Interviewer: What chemical problem does this site pose?

Designer: The target, a bacterial peptidyl-prolyl cis-trans isomerase, mixes oily and aromatic side chains with polar loops. A nanobody must cover the oily surface while satisfying the polar groups it buries. Every structure and binding verdict here is computed, with no experiment behind it.

Interviewer: The target sequence is: MSIVNANSVISIHYTLRNEEGETLDSSEGQQPLNYLHGAGNIIPGLENALAGLNTGDSFSVTVQPEQGYGELNPDMIQKVPRSAFEGFEGELVAGMPLTASGANGETMNVTIIEVDDEHVTVNGNHPLAGMVLCFSGTVEAVREATSEELEHGHAH

The starting nanobody is: EVQLVESGGGLVQPGGSLRLSCAASGRTISGYDMGWFRQAPGQEREFVALIESIFGSTDYSDSAKGRFTISRDNAKNTVYLQMNSLKPEDTGVYFCAAKRPIMLEFTYWGQGTQVTVSS

Backbone model:
């Protein structure tokens, strides 16, 4: 079997980049990623793009946020005073993960998306939410899933 | 393949602390999202904490926020869960889990370590 379809276990090598071309994740130098196709086990934009490919095919696919890690939830984006980050050593820069203390003494983990002289805009969404994802890679293998894999809903 | 072995569980009084360790083998965990889950008897396994590989972002369940801290040491191929201010409700088997970022569910699981919080 050589065609990517439902009830197949697929092996891929891939590299994930952001729109600027920065590598975010890659299987290169490691074993391929295996997944059960059609079971919703990988992000939907990639799964959909791989459907119908053959073993040995290369792919290059751009995944919009709604087919990746989702669109940003604006309720989880907040503009806070720089004073909320007192005691932080070093420069506050966009993309940086931080722990912030709220007014109630609670701690939370956020990612910085913008910094200006008075405020820091922080994001409590999944770090990849709202991001366009650029995948490239190769279908390394396609095999029929076993009955056990189909019953369990994932590759072994 | 990633193999995960948890340790550090035990019996502790309410208000006490424990540090769980999850030693990974077979692969370096640097490219993996790592998580902790727990399961009390008769209950479904529940999420506790996550540390993502791409940006190092962390996430916690409501019950863990402010008390638990997940961290990783890629040089030791180990992930940790520091648990402070423990309560009887935290009793259960704690499992370490791993996945590649593009996977929507965790694919590798440890066998678990028991945490018991009681006087």
């Amino acid at each position: 079997m050589s065609i990517v379809n439902a009830n197949s276990v697929i092996s891929i090598h891939y590299t994930l980049r952001n729109e600027e071309g920065e590598t975010l994740d890659s299987s290169e130098g490691q074993q391929p990623l295996n997944y059960l196709h059609g079971a919703g086990n990988i992000i939907p934009g990639l799964e959909n793009a791989l459907a119908g490919l053959n073993t040995g095919d290369s792919f290059s696919v751009t995944v919009q946020p709604e087919q990746g890690y989702g669109e940003l939830n604006p309720d989880m984006i907040q503009k806070v005073p720089r004073s909320a980050f007192e005691g932080f050593e070093g420069e506050l820069v966009a993309g940086m993960p931080l722990t912030a203390s709220g007014a109630n003494g609670e701690t939370m983990n956020v990612t910085i998306i913008e910094v200006d002289d008075e405020h820091v805009t922080v994001n409590g969404n999944h770090p990849l939410a709202g991001m366009v994802l650029c995948f490239s890679g190769t279908v390394e293998a396609v095999r029929e899933a076993t009955s056990e894999e189909l019953e369990h809903g994932h590759a072994h | 393949e990633v193999q995960l072995v948890e340790s550090g569980g035990g019996l502790v009084q309410p208000g006490g602390s424990l540090r769980l360790s999850c030693a990974a083998s077979g692969r370096t965990i640097s490219g993996y999202d790592m998580g902790w889950f727990r399961q009390a008897p008769g209950q479904e396994r529940e999420f506790v904490a996550l540390i993502e590989s791409i940006f190092g972002s962390t996430d916690y369940s409501d019950s863990a926020k402010g008390r638990f801290t997940i961290s990783r040491d890629n040089a030791k191929n180990t992930v940790y869960l520091q648990m402070n201010s423990l309560k009887p409700e935290d009793t259960g088997v704690y499992f370490c889990a791993a996945k590649r970022p593009i996977m929507l569910e965790f694919t590798y699981w440890g066998q678990g370590t028991q945490v018991t919080v009681s006087s």

Numbering is sequential along each chain. Swaps are in the binder, the partners they touch are in the target, and each step is compared with the baseline, the best design so far.

First comes G31F/L104D. G31 in CDR1 grazes target D25, while L104 in CDR3 lies against N41, I42 and I43, its backbone hydrogen-bonded to N41. Better binder, worse or equivalent?

Designer: Far worse, by prediction. The variant finds no reliable placement. A charge beside oily isoleucines could be costly, as could a ring replacing glycine.

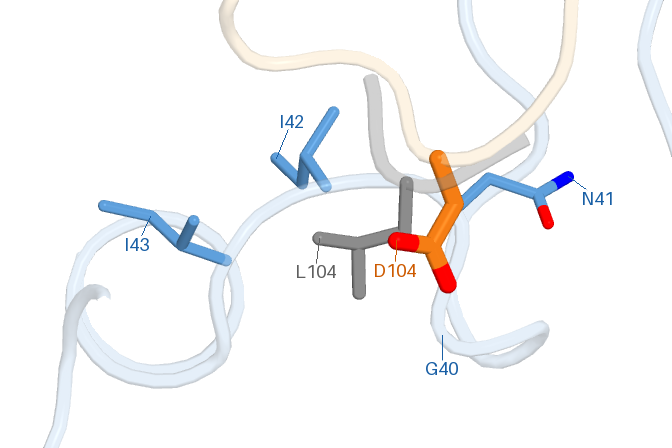
L104D near target G40, N41, I42 and I43, with the old side chain gray, the new one orange and target residues blue. Dashes in these pictures mark polar contacts in a single prediction; the description keeps to bonds found in a majority of the models.

Interviewer: Take R100K/I102T, in CDR3. R100 salt-bridges target D25, leans on L33 and hydrogen-bonds to Y14, Q30 and the S26 backbone. I102 nestles among Y14, L33 and F135, pairing backbones with I43. True or false: the variant outperforms the baseline?

Designer: False, it is predicted to underperform. Lysine keeps D25, Q30 and L33 but loses Y14 and S26. Threonine trades Y14 for I42, and probably suits this oily pocket less well.

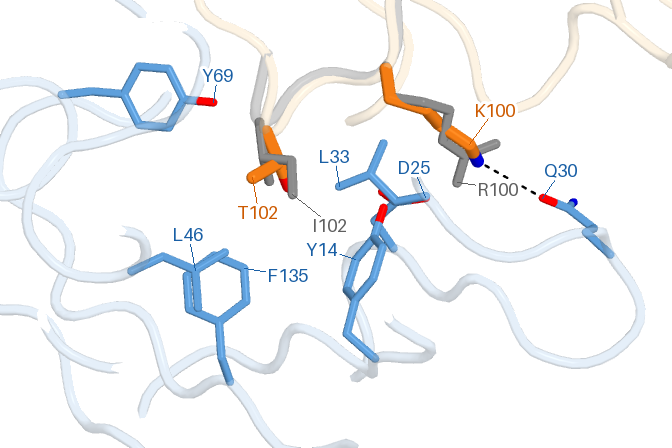
R100K/I102T with target Y14, D25, Q30, L33 and F135.

Interviewer: In Y32L/L104F, Y32 of CDR1 only brushes target Q30, and L104 covers N41 through I43. Is it an upgrade?

Designer: No, a predicted downgrade. Phenylalanine keeps those contacts and reaches P44, while L32 has no steady partner. Binder R27 shifts from Q31 to a hydrogen bond with Q30. The contacts offer no clear explanation.

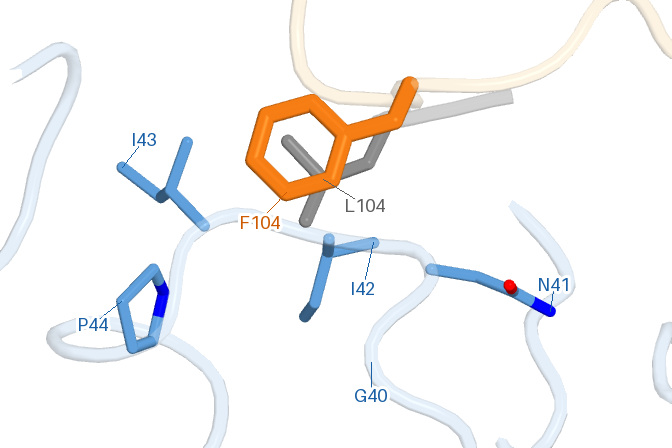
L104F beside target N41, I42, I43 and P44.

Interviewer: R27 in CDR1 rests on target Q31, and I54 in CDR2 on L24 and L128. Would R27Y/I54F hurt binding?

Designer: Yes, it's predicted to hurt. Y27 just skims Q30, which binder T28 now hydrogen-bonds. F54 adds D25, but binder F55 loses L128 and M131, and binder S57 loses P127. The larger ring may dislodge its neighbours.

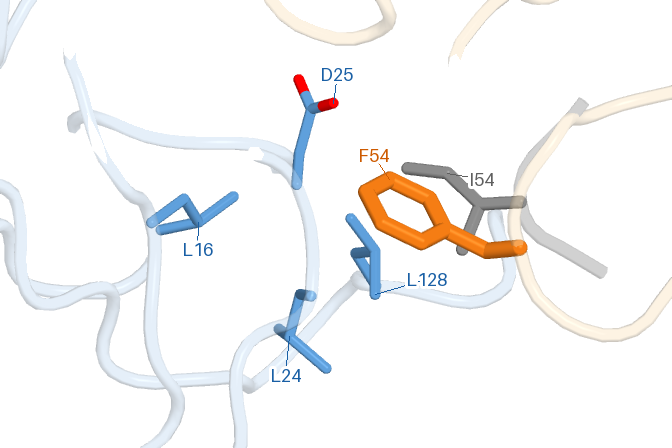
I54F among target L24, D25 and L128.

Interviewer: I102 occupies the target's Y14, L33 and F135 pocket, with L104 along N41 through I43. Rank I102Y/L104Q against the baseline.

Designer: The baseline is predicted to bind far more strongly. The variant has no trustworthy docked position. Tyrosine may overfill the pocket, though the glutamine could also contribute.

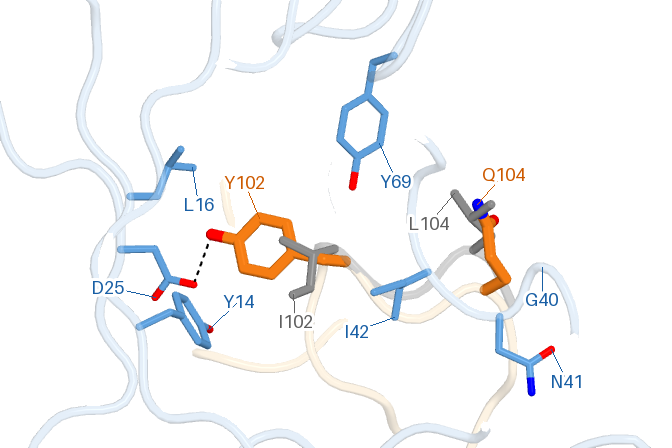
I102Y/L104Q near target Y14, N41, I42 and Y69.

Interviewer: Evaluate R27A/L104S, replacing the arginine on target Q31 and the leucine on N41 through I43.

Designer: A better binder in the prediction, and the new baseline. A27 merely grazes Q30. S104 leaves the isoleucines, stays with N41 and hydrogen-bonds to the G40 backbone, while binder framework residue K65 gains a bond to T107. A small hydroxyl plausibly suits this loop's exposed backbone, but either swap could be responsible.

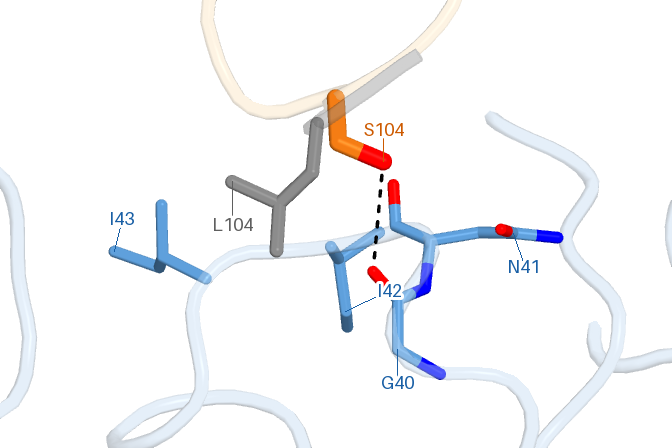
L104S beside target G40, N41, I42 and I43.

Interviewer: F55 in CDR2 covers target P127, L128 and M131. R100 now engages D25, S26 and L33. True or false: F55L/R100L beats this baseline?

Designer: False, it should underperform badly. No credible complex emerges. Leucine cannot form the D25 salt bridge, a likely cost, though losing the ring at 55 may matter too.

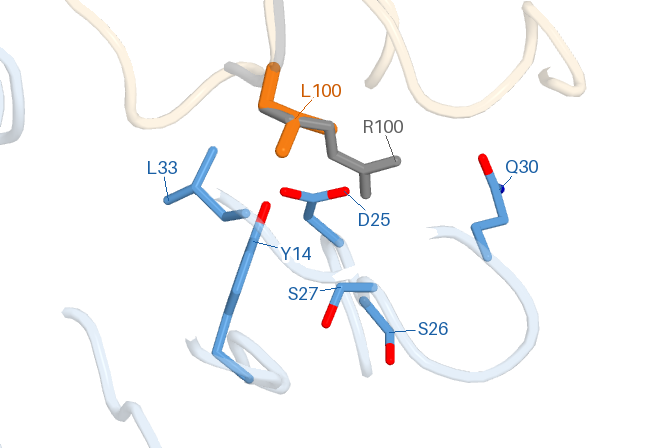
R100L, with the variant laid onto the earlier design's pose, near target D25, S26 and L33.

Interviewer: With F55 on that same patch and S104 bonded to target G40 and N41, is F55Y/S104Y an upgrade?

Designer: No, a computed downgrade. Y55 retains only P127. Y104 regains the isoleucines but forfeits G40, and binder K65's bond to T107 goes. Extra oily contact at 104 apparently doesn't offset the losses.

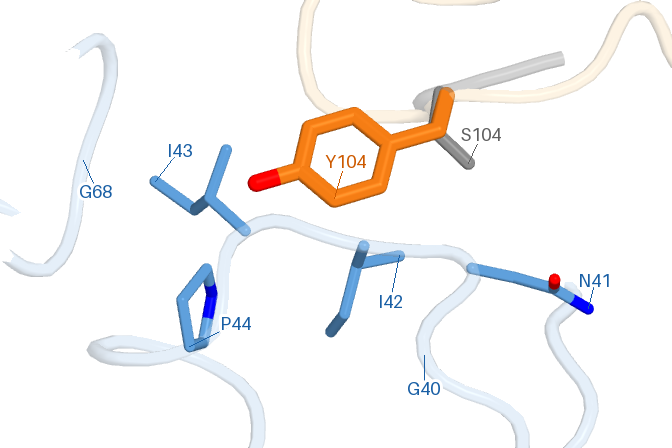
S104Y alongside target G40, N41, I42 and I43.

Interviewer: Would F55W/R100K hurt? It replaces the ring on target P127, L128 and M131, and the arginine on D25, S26 and L33.

Designer: Yes, it's expected to. Lysine preserves those contacts and adds Q30, but tryptophan holds only P127. The bulkier ring may fit poorly, or lysine may be an imperfect substitute for arginine's flat, charged tip.

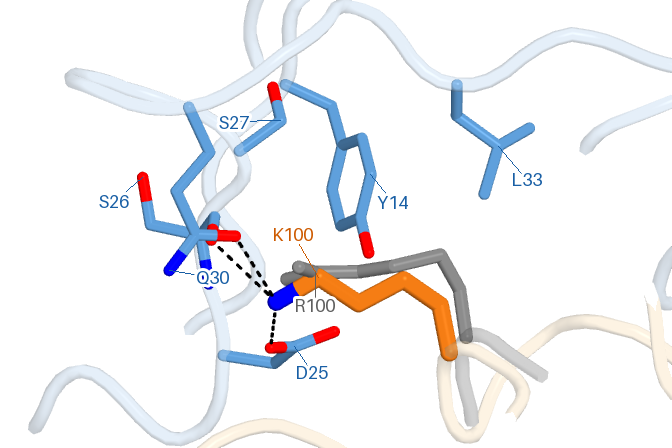
R100K facing target D25, S26, Q30 and L33.

Interviewer: R100 pairs with target D25 and S26, and S104 with G40 and N41. Which binds more strongly, R100I/S104T or the baseline?

Designer: The baseline, by a wide predicted margin. Threonine keeps serine's bonds, but I100 touches only L33, and binder K65's bonds to T107 go. The abandoned D25 charge is the likelier culprit.

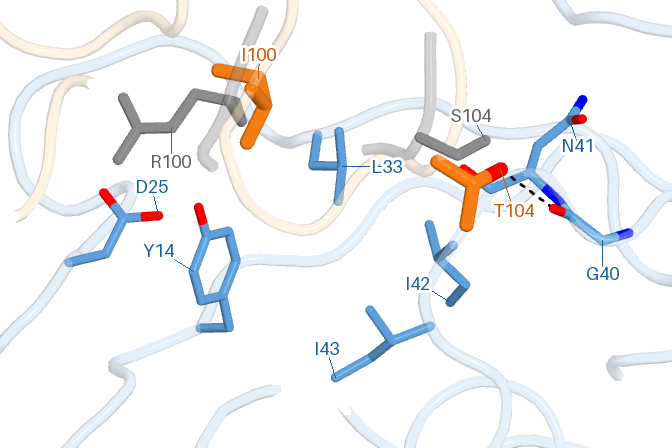
R100I/S104T with target D25, L33, G40 and N41.

Interviewer: G26 in CDR1 skims target Q31. P101 in CDR3 rests on D25, its backbone bonded to Y69. Evaluate G26F/P101A.

Designer: Equivalent, as modelled, so the baseline stays. F26 remains peripheral, and alanine loses D25 but keeps Y69. A backbone bond needs no particular side chain, which may explain the tolerance.

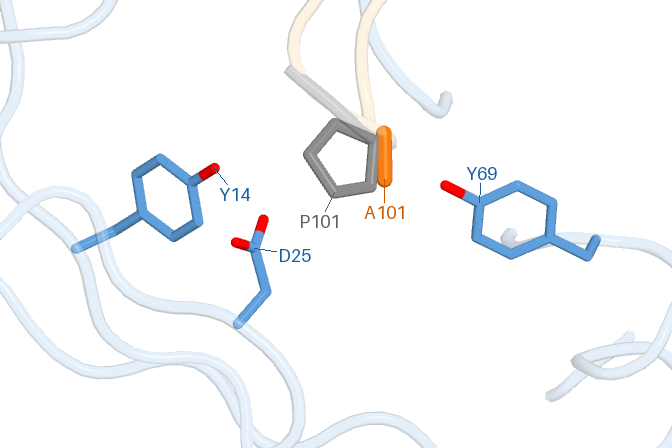
P101A near target Y14, D25 and Y69.

Interviewer: Y32 brushes target Q30, and I102 sits among Y14, L33 and F135. True or false: Y32F/I102L outperforms the baseline?

Designer: False, it is predicted to do far worse. F32 still only brushes Q30, while leucine keeps the pocket contacts and adds I42, L46 and Y69. Binder K65's bond to T107 goes, but the contacts hardly explain such a drop. Isoleucine's branching might matter.

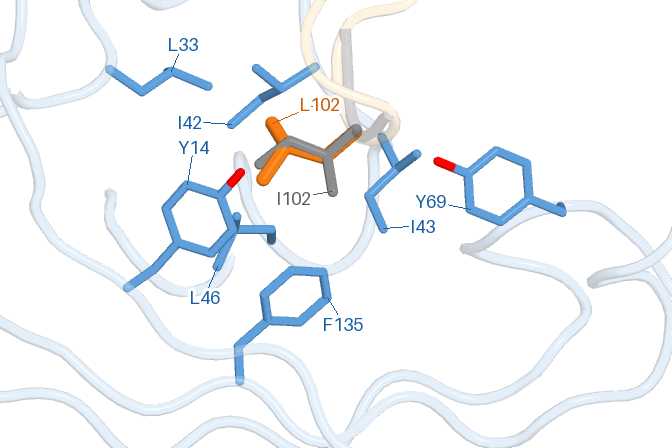
I102L among target Y14, L33, I42, L46 and F135.

Interviewer: F55 covers target P127, L128 and M131, and M103 in CDR3 lies against L33, Y35 and N41. Is F55Y/M103F an upgrade?

Designer: No, a predicted downgrade. Y55 loses P127. F103 adds I42, but binder S104 no longer rests against N41. A rigid ring may fit less easily than flexible methionine.

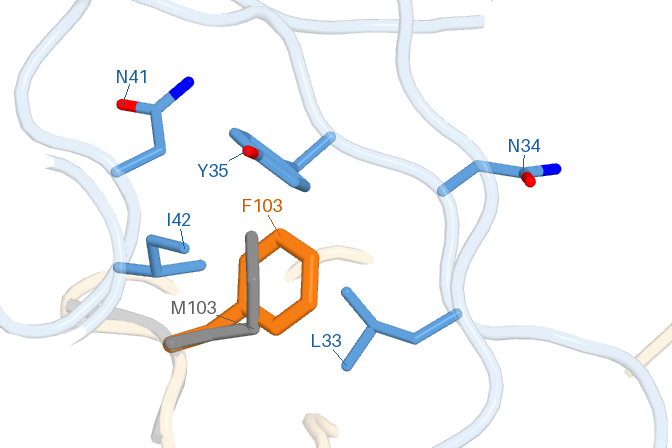
M103F against target L33, Y35, N41 and I42.

Interviewer: Would R100K/S104G hurt, given R100's hold on target D25 and S26, and S104's on G40 and N41?

Designer: Yes, the prediction says so. Lysine keeps its predecessor's contacts and adds Q30, while glycine retains only the N41 backbone bond. Losing the hydroxyl and loosening the loop could both cost, as could the lysine.

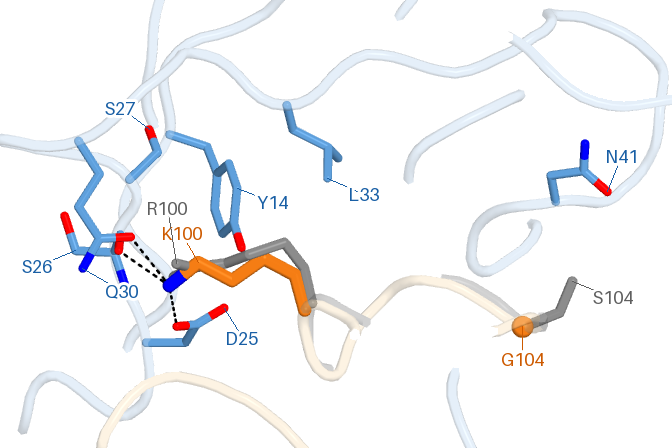
R100K/S104G with target D25, S26, Q30 and N41.

Interviewer: T28 in CDR1 grazes target Q30, E52 in CDR2 hydrogen-bonds to H126, and F55 covers P127, L128 and M131. Rank T28V/E52R/F55Y against the baseline.

Designer: The variant appears stronger in the prediction and becomes the baseline. V28 stays marginal. R52 keeps the H126 bond and lies along H126 and P127, while Y55 settles on L24 and L128. Arginine's long chain may cover surface that tyrosine vacates. F55Y also appears in losing variants, so it may depend on its companions, and none earns sole credit.

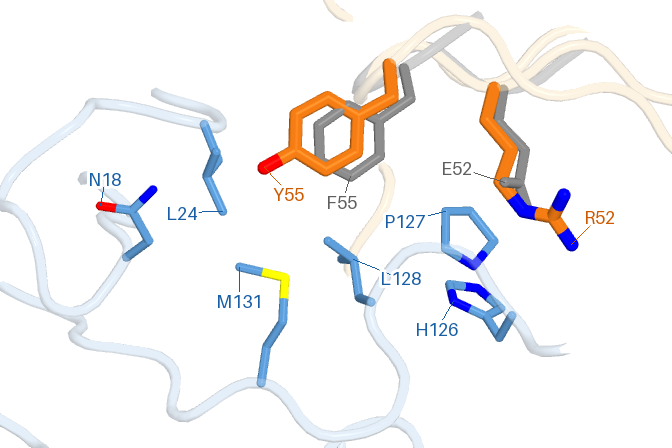
E52R/F55Y near target L24, H126, P127 and L128.

Interviewer: R52 now holds target H126 and P127, D59 in CDR2 bonds to N109, and R100 engages Y14, D25, S26, Q30 and L33. Evaluate R52Y/D59Q/R100T.

Designer: A worse binder, as computed. Y52 loses the H126 hydrogen bond, Q59 switches to the G124 backbone, and T100 keeps only L33. Binder I102 also loses its I43 pairing. Dismantling so much polar contact probably explains it.

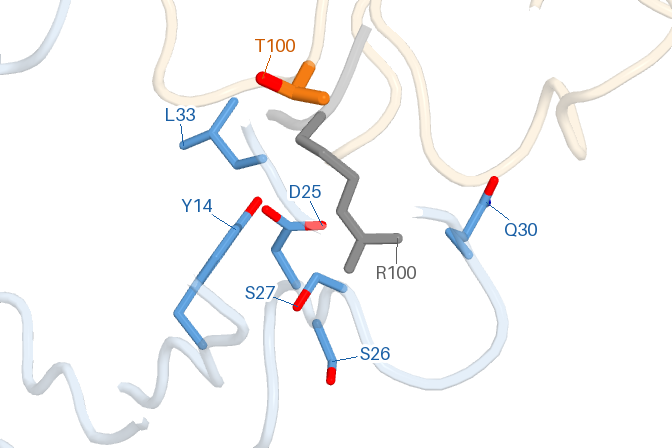
R100T near target Y14, D25, S26, Q30 and L33.

Interviewer: S57 in CDR2 hardly reaches target P127, and P101 meets D25 and Y69. True or false: S57W/P101R outperforms the baseline?

Designer: False, it is predicted to underperform. Tryptophan spreads over P97, N109, V110, T111 and P127, but binder I54 and Y55 leave L24, and binder R52 leaves P127. R101 keeps only the Y69 bond. The large ring seems to shift CDR2, trading established contacts for new ones.

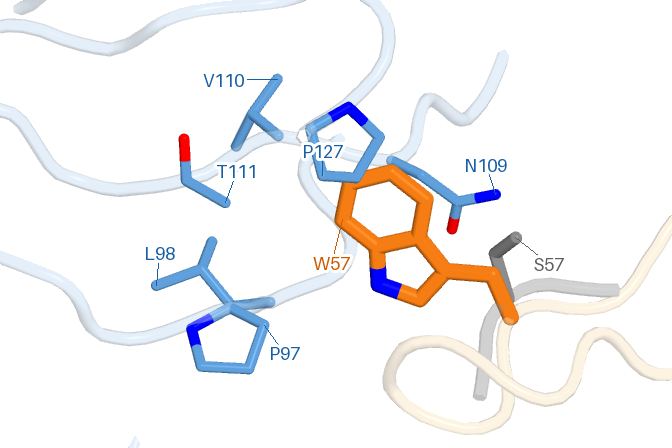
S57W, with the old binder laid onto the new pose, near target P97, N109, T111 and P127.

Interviewer: Which design comes out best overall?

Designer: The one carrying R27A/T28V/E52R/F55Y/L104S. It is predicted to bind better than the start, with moderate confidence in its interface.

Its sequence is: EVQLVESGGGLVQPGGSLRLSCAASGAVISGYDMGWFRQAPGQEREFVALIRSIYGSTDYSDSAKGRFTISRDNAKNTVYLQMNSLKPEDTGVYFCAAKRPIMSEFTYWGQGTQVTVSS

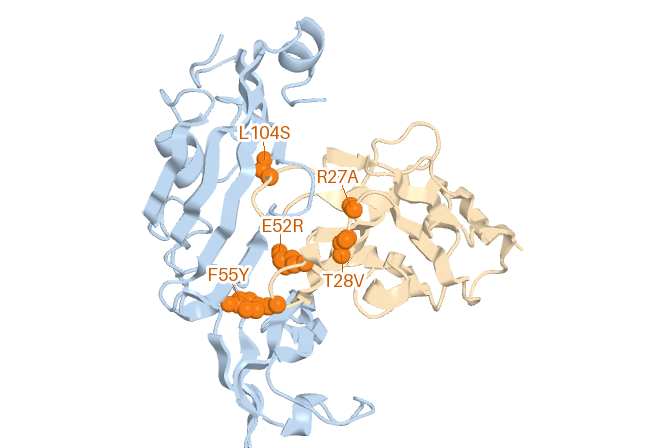
The whole final complex, target pale blue and binder pale orange, with side chains that differ from the start as orange spheres.

Interviewer: What does this target want from a binder?

Designer: The predictions favor a CDR3 with arginine at 100 for target D25 and its polar neighbours, isoleucine at 102 for the Y14, L33 and F135 pocket, and methionine at 103 against L33 and Y35. At 104 they favor serine, bonding to the G40 and N41 backbone.

In CDR2, they favor arginine at 52 along target H126 and P127, with isoleucine at 54 and tyrosine at 55 over L24 and L128. Binder D59 and Y60 add bonds to target N109, and binder K65 to T107. CDR1 makes little contact.

Because swaps come in groups, these preferences are inferences. The predictions argue against replacing R100, even with lysine, reshaping 102, or putting bulkier rings at 54, 57, 103 or 104. Touching more of the target often fails to improve predicted binding.